# Editing an antibody Fv against Fusobacterium acylphosphatase

The target is an acylphosphatase from Fusobacterium: MKTYHYIVSGKVQGVGYRFCVGYKLKKLEMRGIIRNLDSGDVEIYLQGEEKKIKDCERYIKLGSPYGKVSNIKKEIVDIKEFSKFNIEY

The starting antibody Fv is: VH: QVQLQESGPGLVKPSETLSLTCTVSGFSISKSGLHWVRQAPGKGLEWLGVIFYQDMTFYNTPFTSRLTISVDTSKNQFSLKLSSVTAADTAVYYCARGTSAGFAHWGQGTLVTVSS VL: EIVLTQSPDFQSVTPKEKVTITCRASQSVRNFLHWYQQKPDQSPKLLIKHANQLESGIPSRFSGSGSGTDFTLTINSLEAEDAATYYCQQMYDFPLTFGQGTKLEIK

Backbone model:
């Protein structure tokens, strides 16, 4: 199973980013995890239908009303399958 | 220039639905995070929930089954409905606009009493 | 959920003295910690944002410090108008939470 891995930089902590993005990714029926990193970045592991990935990436870039995404690092990794989308610390 | 004002009934009967409206001006309601906070008499501040982008809601855990926050952009309003109220829901209810730097803009608050 | 514990709950203070209020978070909130002042029958008023940044229009006798889990609000020379209840609030993670409040009275 392909897993998309994103590291999102910018004003992305303390601004509702994980909630707004996680809400949309759950609504698109994706699986994975979104969490804050000690660096100030946000980390996302994303699994699901390949045709929905571009829509997901639009929401990852949009973020929240109070935040600002300045950079996104993307890679494909091979990790175990998630059963749902989780918003974590 | 940013203004928020709560309105709604000051008295609600137990088991009924508390319904409040916040009328806003001076900012884009559709691009804002819009919060409700309450304060029971003599008690501290309790965050109830937020709506982002007109349709993304997040509610504090105790309220997930009873709370609805919604937006009416045509009226520059957002609203709170809290179902199945009890005396424990008696409080001053505030609407607030959130930013990355906290809540700089609050309504004046409206007291809602839950009483037979 | 992140619990914020303030200390003290209540303090009776003399004008011109220094007042220190602490806020301890149950886990790190980095610098996403804000302080509010609330006078009786009024809405909360933002004092300090991001732990240590004074909000526009707030007197310079107010200051904030700390990061992570331990935060302090300081009033360097208390004035009678500073009698109020003070709240810390974190915006690091949802649900958003407030401290239980610290009430200052003038003696």

Binder residues are tagged HC (heavy chain) or LC (light chain) and numbered sequentially along each chain. Untagged residues belong to the target.

The site includes a helix bearing R18, F19, C20 and Y23, together with neighbouring loops. The heavy chain meets this helix and the loop around P65 and Y66, while the light chain reaches Q13, G14, R18, F19, N36 and Y89.

All structures and binding effects here are computed, not measured, and may be mistaken. Each trial edits the baseline, the best design so far.

## Trial 1: HC M56F and HC S100I

HC M56 lies against C20, Y23 and K24, while HC S100 grazes G14, V15 and Y66. Enlarging both brings a large predicted loss. The complex cannot be modelled reliably, so crowding is only a guess.

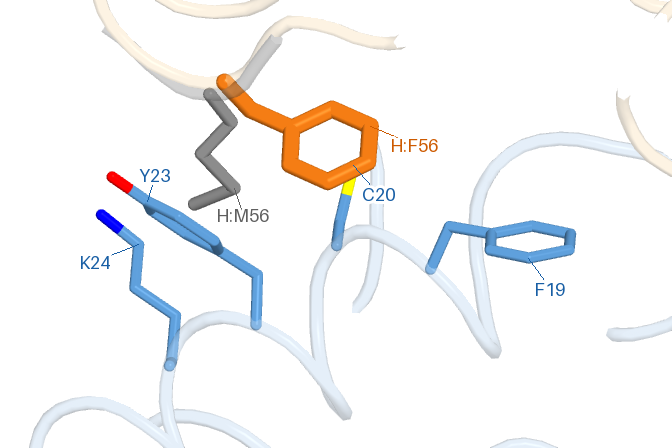
HC M56F beside F19, C20, Y23 and K24, with the old side chain gray, the new one orange and target residues blue. Dashes in these pictures mark polar contacts in a single prediction; only those that persist from model to model count as bonds in the text.

## Trial 2: HC D55E

HC D55, in CDR-H2, makes a backbone hydrogen bond with Y23. Lengthening it is predicted to be advantageous, and the edit enters the baseline. The glutamate keeps that bond, rests against Y23 and forms salt bridges with K24 and K27, probably because the extra methylene brings its charge within reach. HC Y53 also gains a hydrogen bond to the S64 backbone.

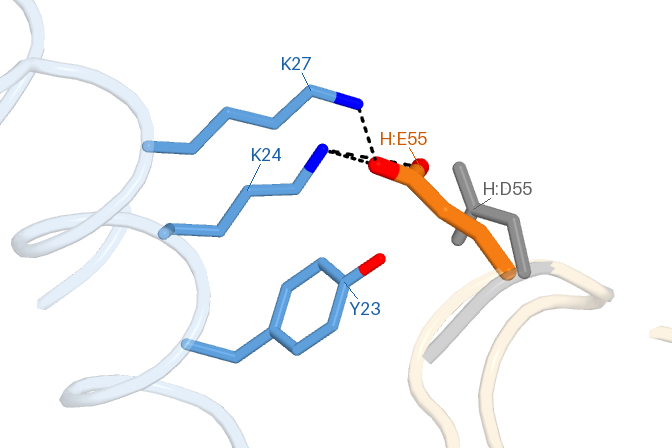
HC D55E with Y23, K24 and K27.

## Trial 3: LC F32H and LC F94T

LC F32 covers Q13 and G14, and LC F94 meets F19. The more polar pair scores far below the baseline. No dependable structure emerges, though lost hydrophobic contact with F19 may contribute.

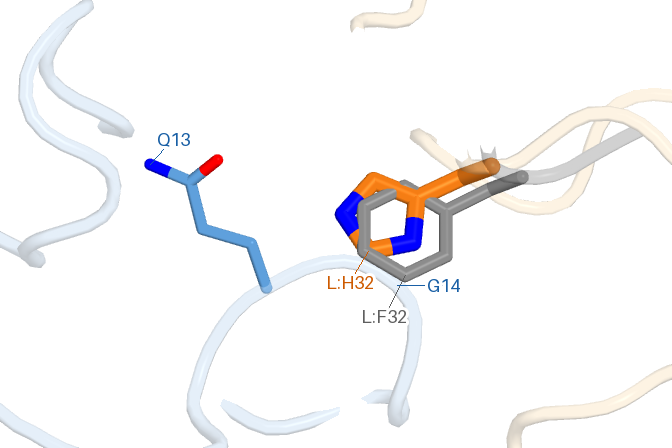
LC F32H beside Q13 and G14.

## Trial 4: LC D93N and LC F94Y

In CDR-L3, LC D93 forms a salt bridge with R18, beside the contact between LC F94 and F19. The result is a predicted gain, and both edits are kept. LC N93 hydrogen-bonds to R18 and retains contact with Y89, while LC Y94 settles against G16. A neutral partner apparently suffices for R18, although neither edit can be credited alone.

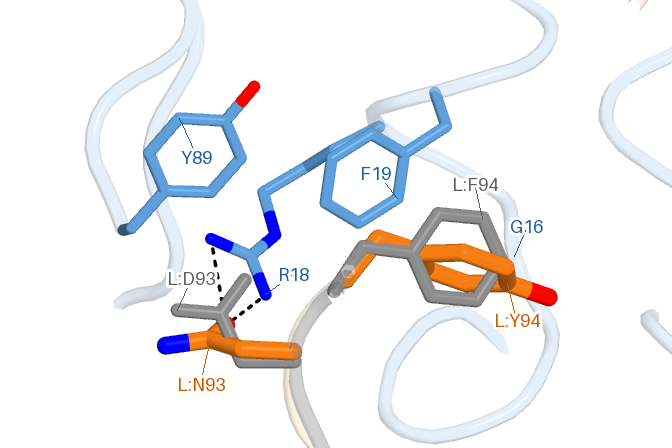
LC D93N and LC F94Y among G16, R18, F19 and Y89.

## Trial 5: HC K31I and LC Y94G

HC K31 only brushes P65, whereas LC Y94 sits against G16. These edits are predicted to be damaging and are dropped. HC I31 remains peripheral, and LC G94 hardly reaches F19 and Y89. Removing the ring likely leaves a gap and loosens the loop.

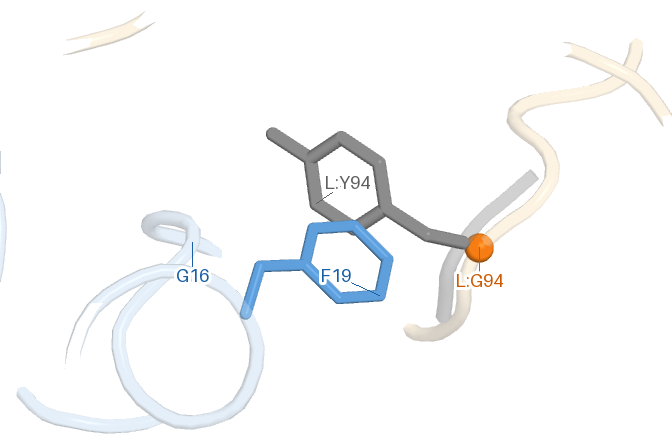
LC Y94G near G16 and F19.

## Trial 6: LC Y92T and LC N93D

LC Y92 lies against N36, hydrogen-bonds to it and makes a backbone bond with R18. LC N93 contacts R18 and Y89. The variant scores far below the baseline. Threonine keeps the backbone bond but loses N36, and aspartate restores the R18 salt bridge. That charge pair evidently does not rescue the combination.

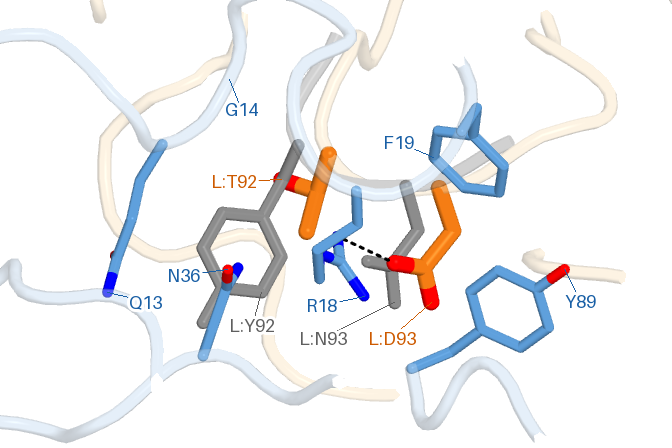
LC Y92T and LC N93D with R18, N36 and Y89.

## Trial 7: HC T99V

HC T99 has only glancing contact with Y66. Valine is predicted to be tolerated, with no clear change, so the baseline stands. Y66 gains hydrogen bonds from HC S32 and HC R97 but loses its bond with HC G33 and its packing with HC F52. With the valine itself still marginal, these exchanges may cancel.

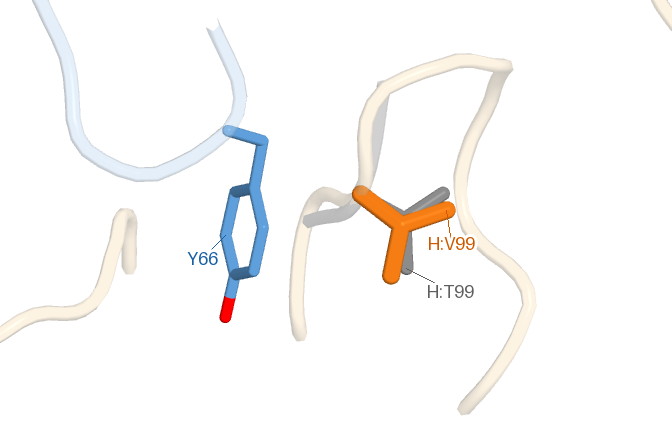
HC T99V beside Y66.

## Trial 8: HC F58M and LC N93V

HC F58 rests on F19, and LC N93 hydrogen-bonds to R18 while touching Y89. A large predicted loss follows. The F19 and Y89 contacts survive, but the valine side chain cannot bond to R18. That missing bond, the loss of the heavy-chain ring, or both may be responsible.

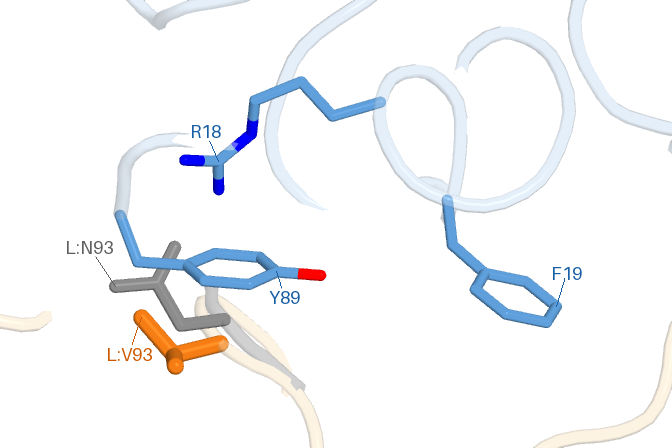
LC N93V with R18, F19 and Y89.

## Trial 9: LC R30Q and LC N93E

LC R30 hydrogen-bonds to Q13, as LC N93 does to R18. Replacing both is predicted to be severely damaging. The two bonds disappear, along with the one between LC Y92 and N36. Glutamate forms no salt bridge with R18, suggesting that geometry matters more here than opposite charge.

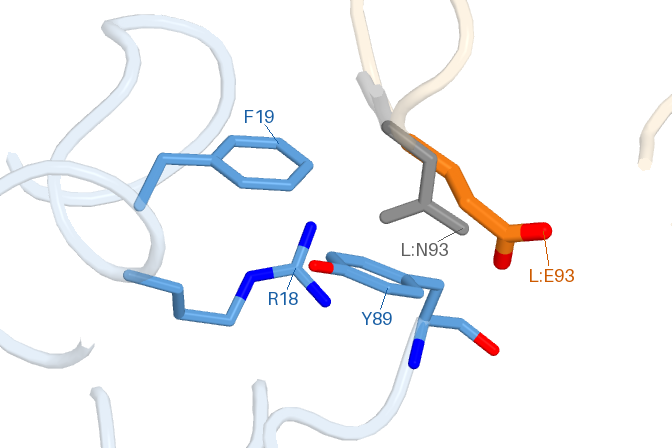
LC N93E with R18, F19 and Y89.

## Trial 10: HC F52E and LC M91R

HC F52 contacts C20, P65 and Y66, while LC M91 skims G14. The charged pair scores above the baseline and is carried forward. HC E52 retains C20 and P65, and LC R91 lightly touches G14, V15 and Y66. Y66 trades its HC G33 bond for bonds with HC S32 and HC R97, and HC F58 reaches C20. A similar Y66 exchange brings no gain in trial 7, so the contacts do not fully explain this result.

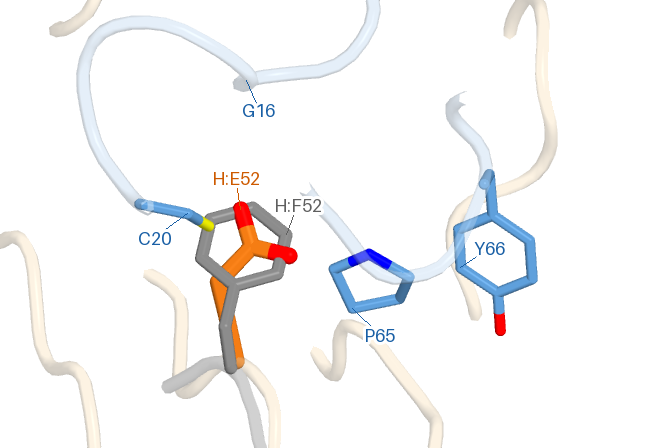
HC F52E among G16, C20, P65 and Y66.

## Trial 11: LC Y92N and LC Y94W

LC Y92 engages R18 and N36, and LC Y94 now leans on F19. The predicted loss is large, and the binder's placement becomes uncertain. Tryptophan may be too bulky, but its effect cannot be separated from the asparagine's.

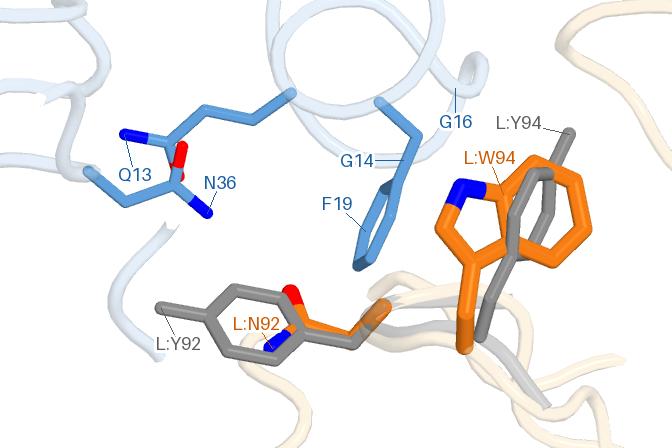
LC Y92N and LC Y94W laid onto the earlier design's pose, near Q13, G14, G16, F19 and N36.

## Trial 12: LC F32L and LC Y94D

LC F32 lies over Q13 and G14, and LC Y94 against F19. This variant scores far below the baseline. Leucine keeps only Q13, and aspartate meets Y89 instead of F19. The binder shifts, costing HC E55 its Y23 packing and K27 salt bridge. A small charged group is plausibly a poor neighbour for F19.

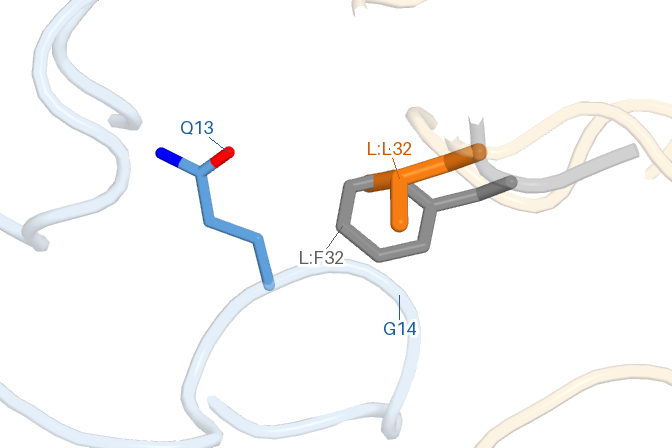
LC F32L beside Q13 and G14.

## Trial 13: HC F58I and HC G98N

HC F58 spans F19, C20 and Y23, while HC G98 makes a backbone hydrogen bond with Y66. Together the edits are predicted to be damaging. Isoleucine reaches only F19, and Y66 loses its bonds with HC G98 and HC S32. New packing by neighbours against F19 and C20 apparently fails to compensate.

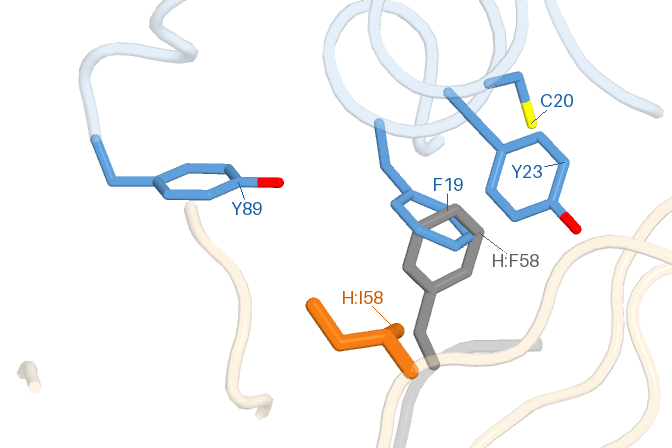
HC F58I with F19, C20, Y23 and Y89.

## Trial 14: HC F58I

Here HC F58, touching F19, C20 and Y23, changes alone. This too is a predicted loss, so the edit is costly in itself. Isoleucine retains just F19, and HC E55 loses its Y23 packing and K27 salt bridge. The broad ring probably helps seat CDR-H2 along the helix.

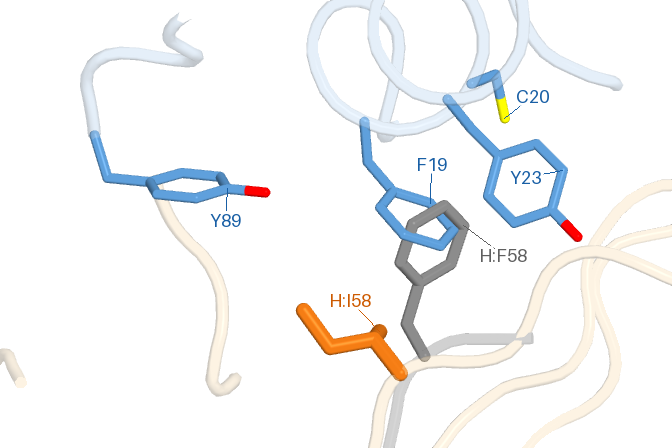
HC F58I beside F19, C20, Y23 and Y89.

## Trial 15: LC F32N

LC F32 presses against Q13 and G14. Asparagine scores about level with the baseline and is not adopted. It makes only faint contact there, while packing around F19 and Y89 increases and HC F58 loses C20 and Y23. The ring seems dispensable, which points toward LC position 94 in trials 3 and 12.

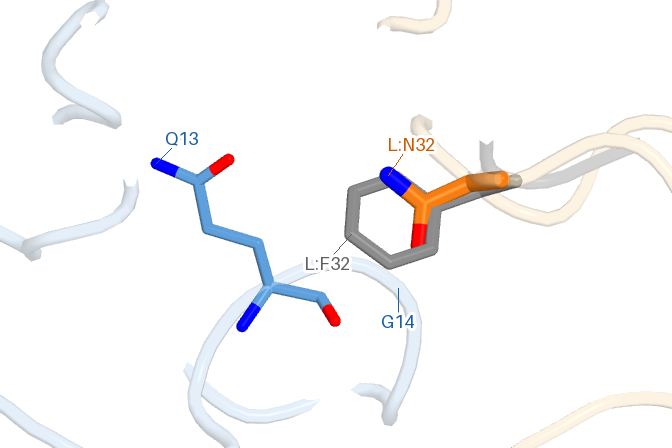
LC F32N beside Q13 and G14.

## Trial 16: LC Q53T and LC Y92I

LC Q53 has no lasting target contact, while LC Y92 engages R18 and N36. The pair is predicted to be advantageous and joins the baseline. LC T53 still has no steady partner. LC I92 keeps the R18 backbone bond but gives up N36, and HC F58 loses C20. These contacts do not explain the gain, but they suggest that losing N36 is not the whole story in trial 6.

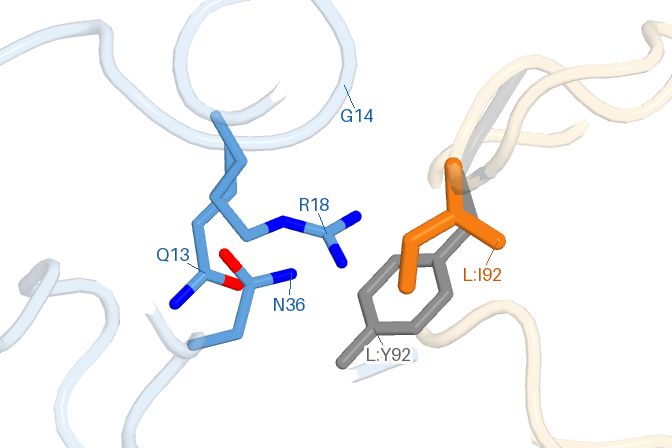
LC Y92I with Q13, G14, R18 and N36.

## Trial 17: HC M56F and HC G98W

HC M56 fits against C20, Y23 and K24, and HC G98 bonds to Y66. The aromatic replacements bring a large predicted loss. HC F56 loses K24, HC E55 loses K27, and Y66 loses its bonds with HC G98 and HC S32. Added bulk likely disturbs the fit, though neither edit is tested alone.

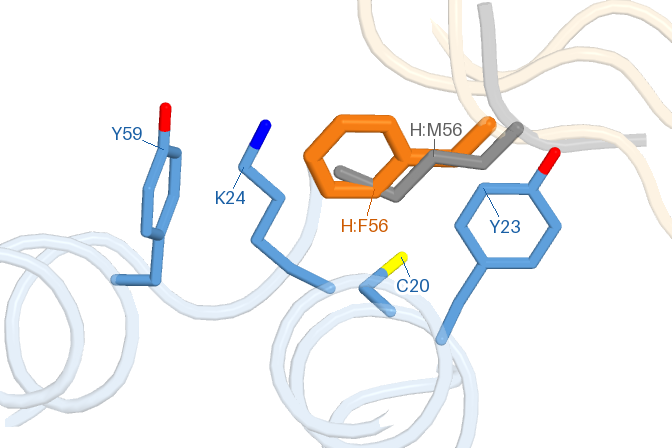
HC M56F with target residues C20, Y23, K24 and Y59.

## The final design and what the target wants

The best design comes from trial 16: VH: QVQLQESGPGLVKPSETLSLTCTVSGFSISKSGLHWVRQAPGKGLEWLGVIEYQEMTFYNTPFTSRLTISVDTSKNQFSLKLSSVTAADTAVYYCARGTSAGFAHWGQGTLVTVSS VL: EIVLTQSPDFQSVTPKEKVTITCRASQSVRNFLHWYQQKPDQSPKLLIKHANTLESGIPSRFSGSGSGTDFTLTINSLEAEDAATYYCQQRINYPLTFGQGTKLEIK

It carries HC F52E, HC D55E, LC Q53T, LC M91R, LC Y92I, LC D93N and LC F94Y. It scores far above the start, and its interface is predicted with confidence.

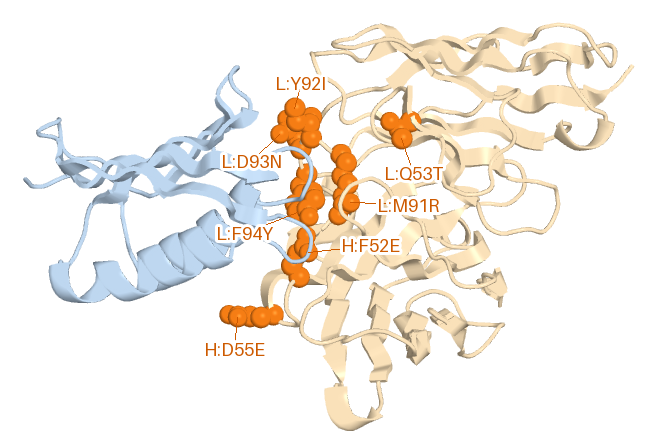
The final complex, with the target pale blue, the binder pale orange and side chains that differ from the start as orange spheres.

Along the target helix, the predictions favor a glutamate at HC 55 to reach K24 and K27, and an aromatic ring at HC 58 against F19 and Y23. Single edits support both preferences.

Paired edits suggest, less firmly, a flexible methionine at HC 56, glycine at HC 98 beside Y66, asparagine at LC 93 for R18, and tyrosine or phenylalanine at LC 94 near F19. HC E52 and LC R91 are favored together. HC Y53, never edited, covers L62, S64 and P65, while LC R30 bonds to Q13. Neither LC 32 nor LC 92 appears to need a ring.

The predictions favor avoiding added bulk at HC 56 and HC 98, a smaller aliphatic residue at HC 58, small or acidic residues at LC 94, and any side chain at LC 93 that gives up the bond to R18.